Designing a minibinder against a Fulvivirga PrcB family protein

The target is a protease complex subunit PrcB family protein from Fulvivirga.

Target sequence: MKKLLASFALLLVLSGCSTDGDPQLETFTTAIEPIIIGQGNLYGNGEENISKQNLLINNVDDWNQIISKMNTVNTETDNFSETDIDFSTHQIIAIFDDIKSTGGYSLELNLTQESQRIVAEITSQAFEGAAITVITQPYLIVSIPQSDLPVVFQ

Starting binder sequence: SDAYFRRELRKYLREALPDVDMSPTDFDNLVDDSFDELRRRGIGAETPNLEEKIKEFIRENVVLRQ

Predicted complex (target, then binder):
């Protein structure tokens, strides 16, 4: 009798938690943790011919084109965590900043899934104090799972 | 090694910027930028006269940011 009551009470608690603990608000906004493919700077003084832009890459041809451009001057993609992307399961977000006259800049990306979209919030950081006097172009490239939701850059 | 090289680089950067107020994150970014540029120039842990090469780089390529 006590064992049966304890088991029944446990089931009721789990049922109550399921029906009460899942507000629609928590499914409304959820952080996405991307796989970082590459993060750094281009050092080619603009010879890579990549403008400031935010890209959603969904196929191998567009991906290979970006890799080729980034490798125009230096072998930049040698430091990537992976380059063979399965676009049937994943997509690429690639962020390129303006060309800077110095180092000391970086990019941050915050990814949030909302009910009808994925929001890619981009922040350019400028570090204080001192910097190297080398022309740089910051970039950040990540992989996320494929989604039916559109990606919106902010 | 890269660990030794990065430690020497950090040491000399700190010595060159004694009066510059930098957060730990900003200083780490400067070290990372300097390391990547020195490596791109072919300077690493096995480079002859490494100390002089690092000091020359800092003297010529590190500036105060306003």
């Amino acid at each position: 009798m006590k064992k049966l009551l304890a088991s029944f009470a446990l089931l009721l608690v789990l049922s109550g938690c399921s029906t009460d603990g899942d507000p629609q608000l928590e499914t409304f906004t959820t952080a996405i943790e991307p796989i970082i493919i590459g993060q750094g700077n281009l050092y080619g003084n603009g010879e890579e011919n990549i403008s400031k832009q935010n890209l959603l890459i969904n196929n191998v041809d567009d991906w290979n084109q970006i890799i080729s451009k980034m490798n125009t001057v230096n072998t930049e993609t040698d430091n990537f965590s992976e380059t063979d992307i399965d676009f049937s399961t994943h997509q690429i977000i690639a962020i390129f900043d303006d060309i800077k006259s110095t180092g000391g800049y970086s990019l941050e990306l915050n990814l949030t899934q909302e009910s009808q979209r994925i929001v890619a919030e981009i922040t350019s950081q400028a570090f204080e104090g001192a910097a190297i006097t080398v022309i740089t172009q910051p970039y950040l490239i990540v992989s996320i799972p494929q989604s039916d939701l559109p990606v919106v850059f902010q | 090694s890269d660990a030794y090289f990065r430690r020497e680089l950090r040491k000399y950067l700190r010595e060159a910027l004694p009066d510059v107020d930098m957060s730990p994150t900003d200083f780490d970014n400067l070290v990372d930028d300097s390391f990547d540029e020195l490596r791109r120039r072919g300077i690493g842990a096995e480079t002859p006269n490494l100390e002089e090469k690092i000091k020359e780089f800092i003297r010529e390529n590190v500036v105060l940011r306003q």

All structures and changes in binding described here come from computation, not measurement.

The starting binder is the reference for the first step, which puts histidine in place of Asn61 and isoleucine in place of Leu64. Asn61 hydrogen bonds through its backbone to target Thr133, while Leu64 only grazes target Gly129 and Ala130. The pair is predicted to boost binding and becomes the reference. Both positions keep their contacts, and binder Asp33 loses a hydrogen bond to target Gly104, so the contacts do not explain the gain.

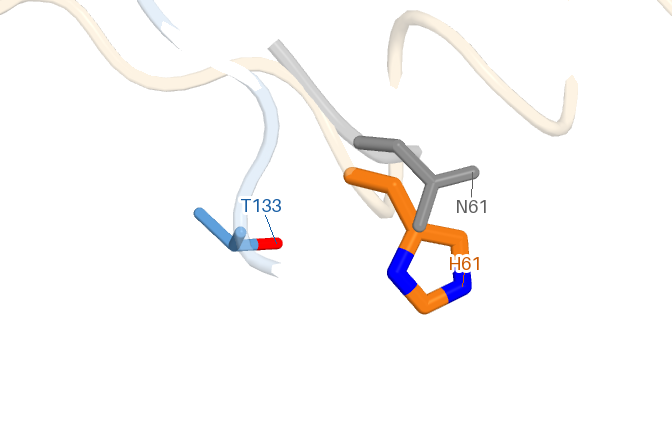
Histidine (orange) in place of binder Asn61 (gray), beside target Thr133 (blue). Here and below, any dashes link polar atoms that lie close in one sampled model; a bond that most other predictions lack is treated as absent in the text.

Next comes methionine in place of Phe57, which rests against target Ile132 from the binder's third helix. The calculation strongly disfavors it, and Phe57 stays. Methionine still reaches Ile132, but a flexible chain probably supports it less well than a broad, rigid ring.

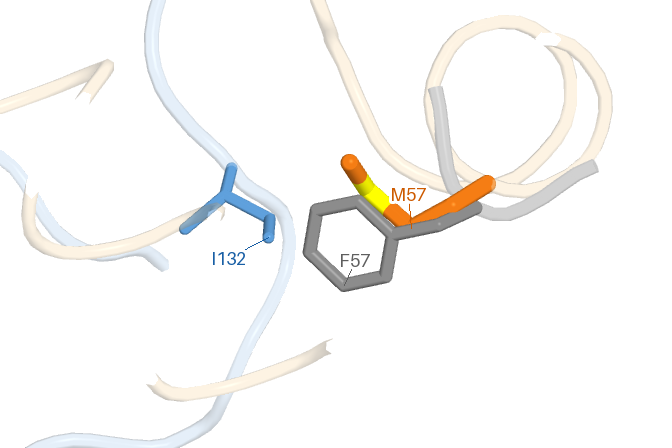
Methionine in place of binder Phe57, with target Ile132.

The third step tries asparagine in place of Asp26 and proline in place of Arg65. Asp26 touches target Phe127 and bonds to the backbone of Glu128. Arg65 hydrogen bonds to target Gly103, Tyr105 and Phe127 and pairs its backbone with that of Gly129. Binding is predicted to diminish, so neither is kept. Asn26 still bonds to Glu128, but Pro65 merely leans on Phe127 and Gly129. Proline has no amide hydrogen, and the lost backbone pairing may be part of the cost.

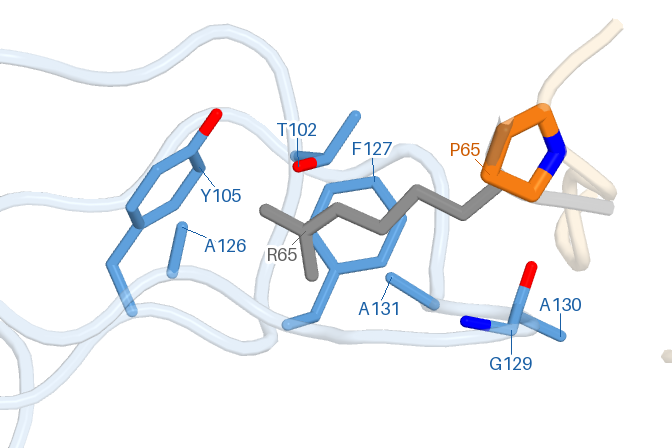
Proline in place of binder Arg65, near target Tyr105, Phe127 and Gly129.

The binder then takes leucine in place of Val20, glutamate in place of Asp26 and tyrosine in place of Arg65. Val20 lies against target Gly129, and the other two have the contacts just described. This set is disfavored by the calculation and dropped. Leu20 adds contact with target Ala130, while Tyr65 keeps the backbone pairing but loses arginine's other hydrogen bonds. Glu26 sits close to target Glu128, where repulsion plausibly contributes.

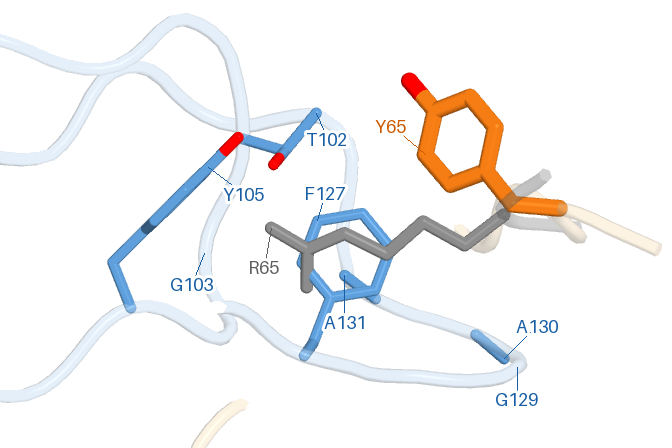
Tyrosine in place of binder Arg65, among target Gly103, Tyr105, Phe127 and Gly129.

In the binder's second helix, the fifth step places glutamate in place of Asn29, a residue that contacts target Phe127. The calculation favors the mutation, and it joins the reference. Glu29 has no persistent partner on the target, so no new contact accounts for this. Glutamate's greater tendency to form a helix is one possible reason.

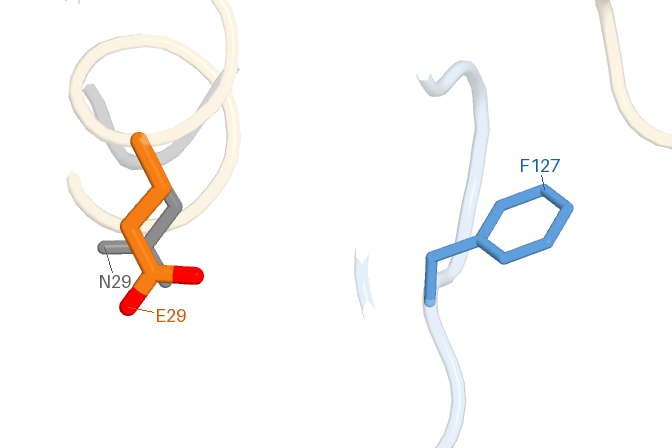
Glutamate in place of binder Asn29, with target Phe127.

The next step combines methionine in place of Ser34, methionine in place of Arg41 and tyrosine in place of Arg65. Ser34 and Arg41 just brush target Ile132 and Val134, respectively, and in this reference Arg65 bonds to the backbones of target Phe127 and Gly129. Together they are predicted to diminish binding sharply, and the reference stands. Met34 remains marginal, Met41 has no stable contact, and Tyr65 trades the Phe127 bond for one to target Thr102. Tyrosine has again appeared in a disfavored set, though its own share cannot be separated.

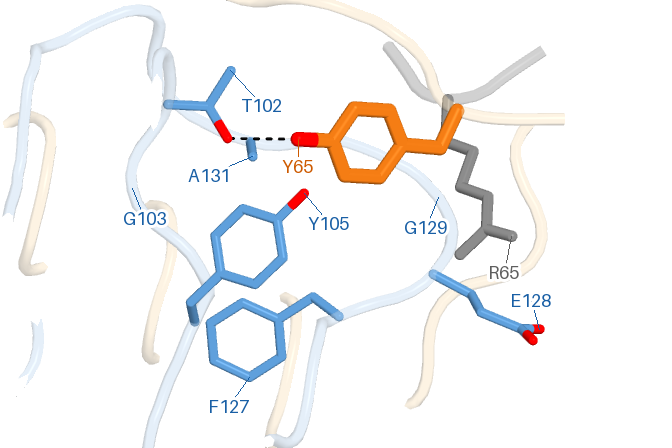
Tyrosine in place of binder Arg65, near target Thr102, Phe127 and Gly129.

Aspartate in place of Thr25 alters a second-helix position that makes no lasting contact with the target. Predicted binding is essentially unchanged, and threonine is retained. The aspartate finds no partner either, which probably explains the indifference.

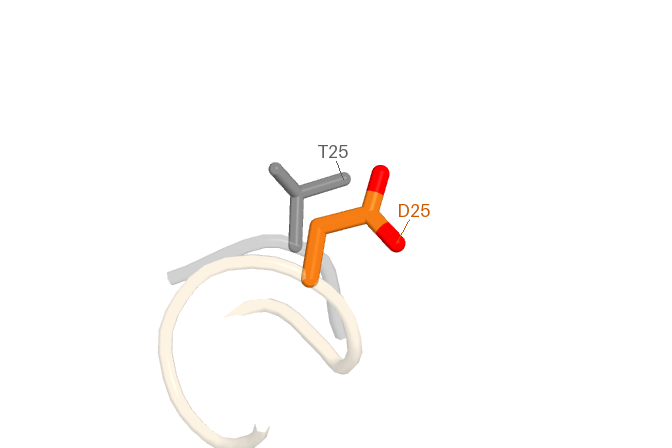
Aspartate in place of binder Thr25, with no target residue near enough to show.

The eighth step brings arginine in place of Asp26, aspartate in place of Thr47 and glutamate in place of Arg65. Asp26 by now only skims target Glu128, Thr47 lies in a loop without steady target contact, and Arg65 holds target Phe127 and Gly129. The combination is predicted to boost binding, and all three mutations are carried forward.

Arg26 lies along target Glu128 and hydrogen bonds to its backbone and that of Ala130. Binder Met22 and Ser23 also pick up Glu128. Glu65 keeps the pairing with Gly129, bonds further to that backbone and touches Phe127, while Asp47 stays unengaged. A long, positive hydrogen bond donor seems well suited to this acidic target loop, although the step does not isolate Arg26.

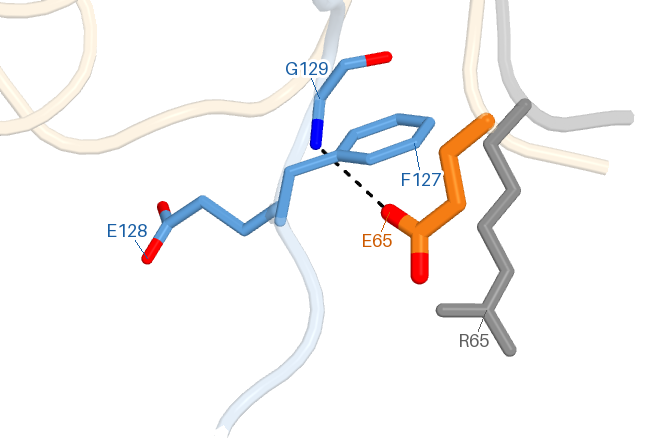
Glutamate in place of binder Arg65, beside target Phe127, Glu128 and Gly129.

Tyrosine in place of Met22 follows, at a binder loop position that nestles against target Glu128 and Gly129. It is heavily disfavored by the calculation and discarded. The tyrosine touches Gly129 and Ala130 and bonds to the Ala130 backbone, but it leaves Glu128, and binder Ser23 loses its bond there too. The ring may be too bulky to let the two loops sit together as before.

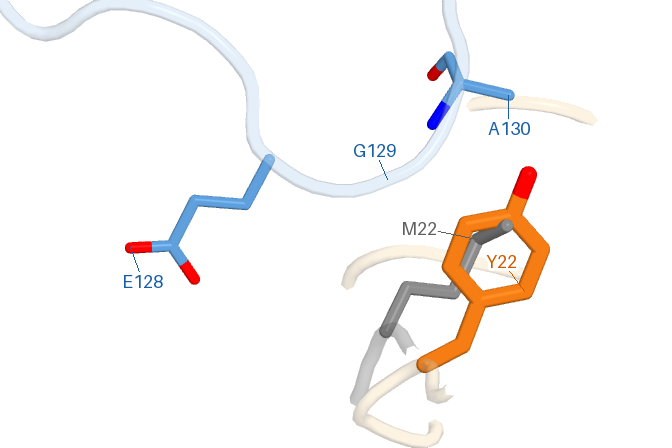
Tyrosine in place of binder Met22, with target Glu128, Gly129 and Ala130.

The tenth step pairs isoleucine in place of Leu30 with leucine in place of Val63. Leu30 covers target Ala130 and Ala131, while Val63, in the binder's strand, pairs its backbone with Ala131 and touches Thr133. These mutations are predicted to diminish binding greatly, and neither survives. Leu63 keeps valine's contacts, but Ile30 exchanges Ala131 for Ile132, and binder Met22 and Ser23 lose their hold on the target loop. Shape evidently may matter as much as hydrophobicity at one or both positions.

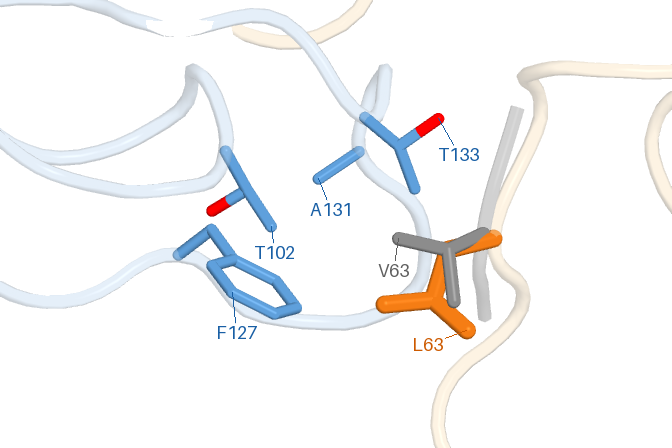
Leucine in place of binder Val63, near target Phe127, Ala131 and Thr133.

Arginine in place of Asp33 reverses the charge of a second-helix residue lying against target Ile132. The calculation disfavors this by a wide margin, so Asp33 remains. Arg33 keeps Ile132 and adds packing and a hydrogen bond with target Tyr43, yet binder Arg26 loses its bonds to the Glu128 and Ala130 backbones. The new contact seems to come at the expense of more useful ones.

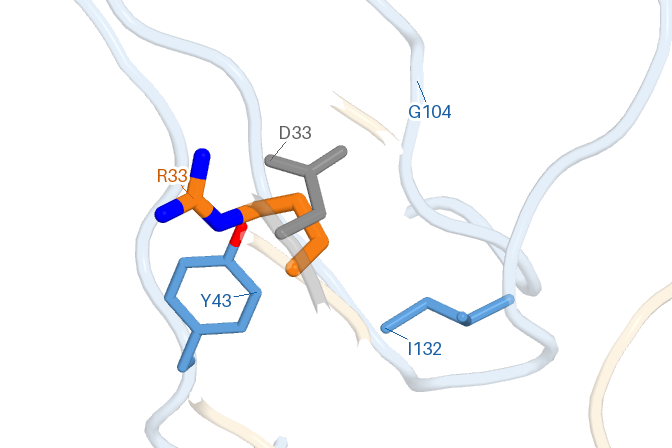
Arginine in place of binder Asp33, with target Tyr43, Gly104 and Ile132.

The twelfth step uses threonine in place of Asp33 and arginine in place of Glu65. In the reference, Asp33 meets target Ile132, and Glu65 engages target Phe127 and Gly129. Predicted binding diminishes, and the pair is set aside. Thr33 scarcely reaches target Tyr43 and Ile132, and Arg65 retains the backbone pairing but not the other Gly129 contacts. Either loosening could be responsible.

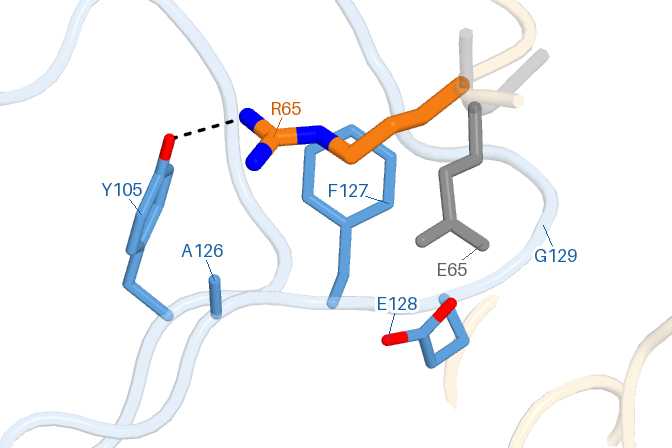
Arginine in place of binder Glu65, near target Phe127, Glu128 and Gly129.

Farther along the second helix comes lysine in place of Glu37, whose side chain lies across target Ile132 and Val134. The mutation is disfavored by the calculation and is not adopted. Lys37 bonds to the backbone of target Thr133 but gives up Val134, while binder Arg40 leaves target Tyr43 and binder Val63 stops packing against Thr133. The lost packing probably outweighs the added bond.

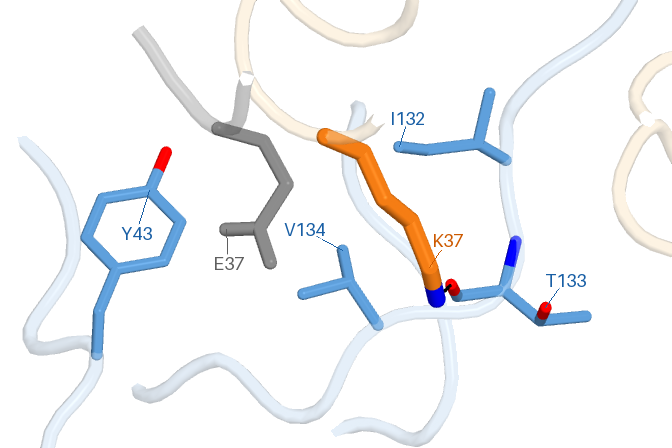
Lysine in place of binder Glu37, among target Tyr43, Ile132, Thr133 and Val134.

Histidine in place of Met22 is then tried with serine in place of Val62. Met22 sits on target Glu128 and Gly129, and Val62 runs lightly along the target from Ala130 to Thr133. Binding is predicted to diminish steeply, leaving the reference as it is. The binder shifts on the target, His22 has no settled contact, and binder Ser23 and Arg26 release Glu128. As with tyrosine, a ring at position 22 may fit poorly, though serine could also weaken the binder's strand.

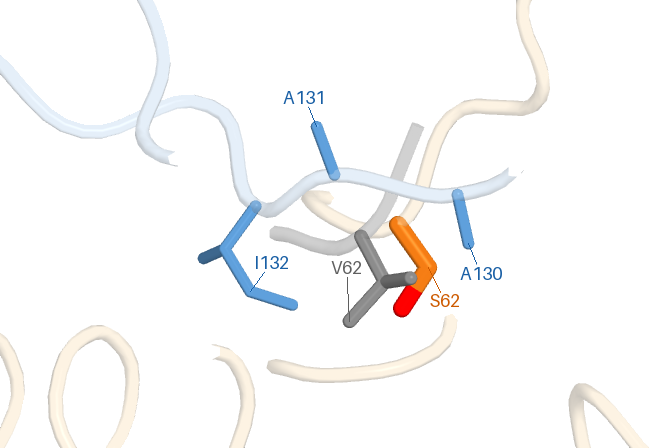
Serine in place of binder Val62, beside target Ala130, Ala131 and Ile132.

The fifteenth step introduces aspartate in place of Arg26, tyrosine in place of Glu37 and isoleucine in place of Val62. Arg26 bonds to target Glu128 and Ala130, Glu37 contacts target Ile132 and Val134, and Val62 grazes the target strand. The calculation strongly disfavors the set, and none of it is kept. Ile62 gains packing on Ile132 and binder Arg40 forms a salt bridge with target Glu76, but Tyr37 holds only Val134 and Asp26 only Phe127. Binder Ser23 and Glu65 also lose hydrogen bonding to the target loop, which again suggests that gains elsewhere do not repay losses there.

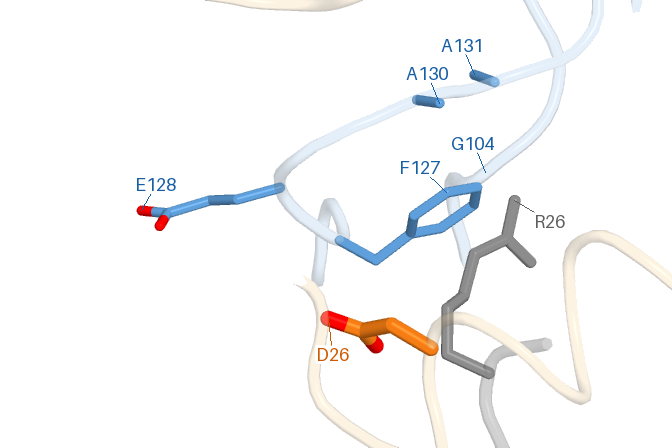
Aspartate in place of binder Arg26, near target Phe127, Glu128 and Ala130.

Asparagine in place of His61 restores the starting residue where histidine both pairs its backbone with target Thr133 and bonds to it by the side chain. The calculation shows no clear preference, and His61 stays. Asn61 keeps just the backbone pairing, which is probably what matters. The first step's gain may therefore owe something to Ile64, although the binder has changed since then.

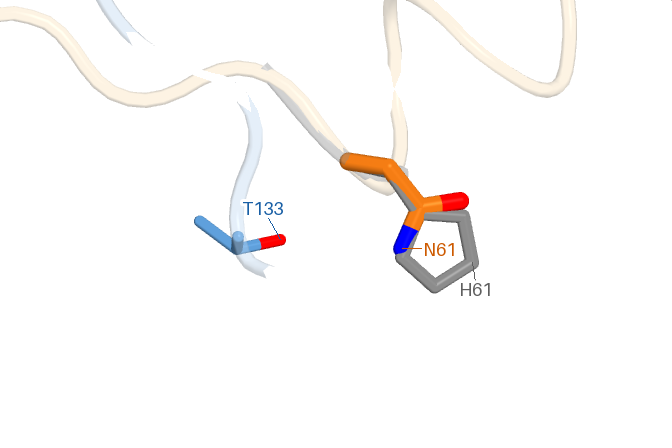
Asparagine in place of binder His61, with target Thr133.

The seventeenth step joins proline in place of Ser23 with glutamate in place of Asp33. The Ser23 backbone bonds to target Glu128, and Asp33 touches target Ile132. Predicted binding holds about level, and the reference is retained. Pro23 replaces the hydrogen bond with packing on Glu128, which binder Met22 no longer touches, and Glu33 lightly meets target Tyr43, Gly104 and Ile132. Keeping an acid at position 33 may be why this is tolerated, though the two mutations could also offset each other.

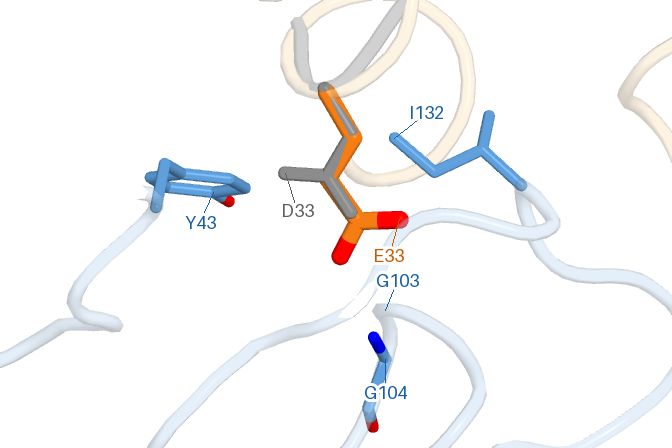
Glutamate in place of binder Asp33, near target Tyr43, Gly104 and Ile132.

The best design is the reference from the eighth step, carrying Arg26, Glu29, Asp47, His61, Ile64 and Glu65. It is predicted to bind far better than the starting binder, and its interface is modelled with confidence.

Final binder sequence: SDAYFRRELRKYLREALPDVDMSPTRFDELVDDSFDELRRRGIGAEDPNLEEKIKEFIREHVVIEQ

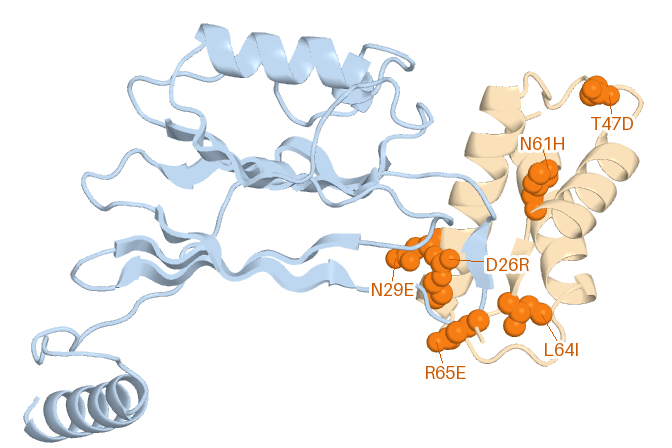
The final complex, with the target pale blue, the binder pale orange and the side chains that differ from the start as orange spheres.

The predictions favor a binder that grips the target from Phe127 to Val134, largely by its backbone. Binder positions 61, 63 and 65 pair with target Thr133, Ala131 and Gly129, respectively. Histidine or asparagine serves at 61. Glutamate at 65 is favored together with arginine at 26, which bonds to the target backbone at Glu128 and Ala130. Around these bonds, the preferred binder side chains are a flexible methionine at 22 against the target loop, phenylalanine at 57 against Ile132, and acids at 33 and 37 beside Ile132 and Val134, with glutamate at 29 just off the interface.

The predictions argue directly against tyrosine at 22, methionine at 57, arginine at 33 and lysine at 37. On the weaker evidence of combined mutations, they also discourage proline or tyrosine at 65, an acid at 26, and reshaping Leu30 and Val63. Above all, they favor preserving the hold on target Glu128 to Ala130 over adding contacts at the edge of the site.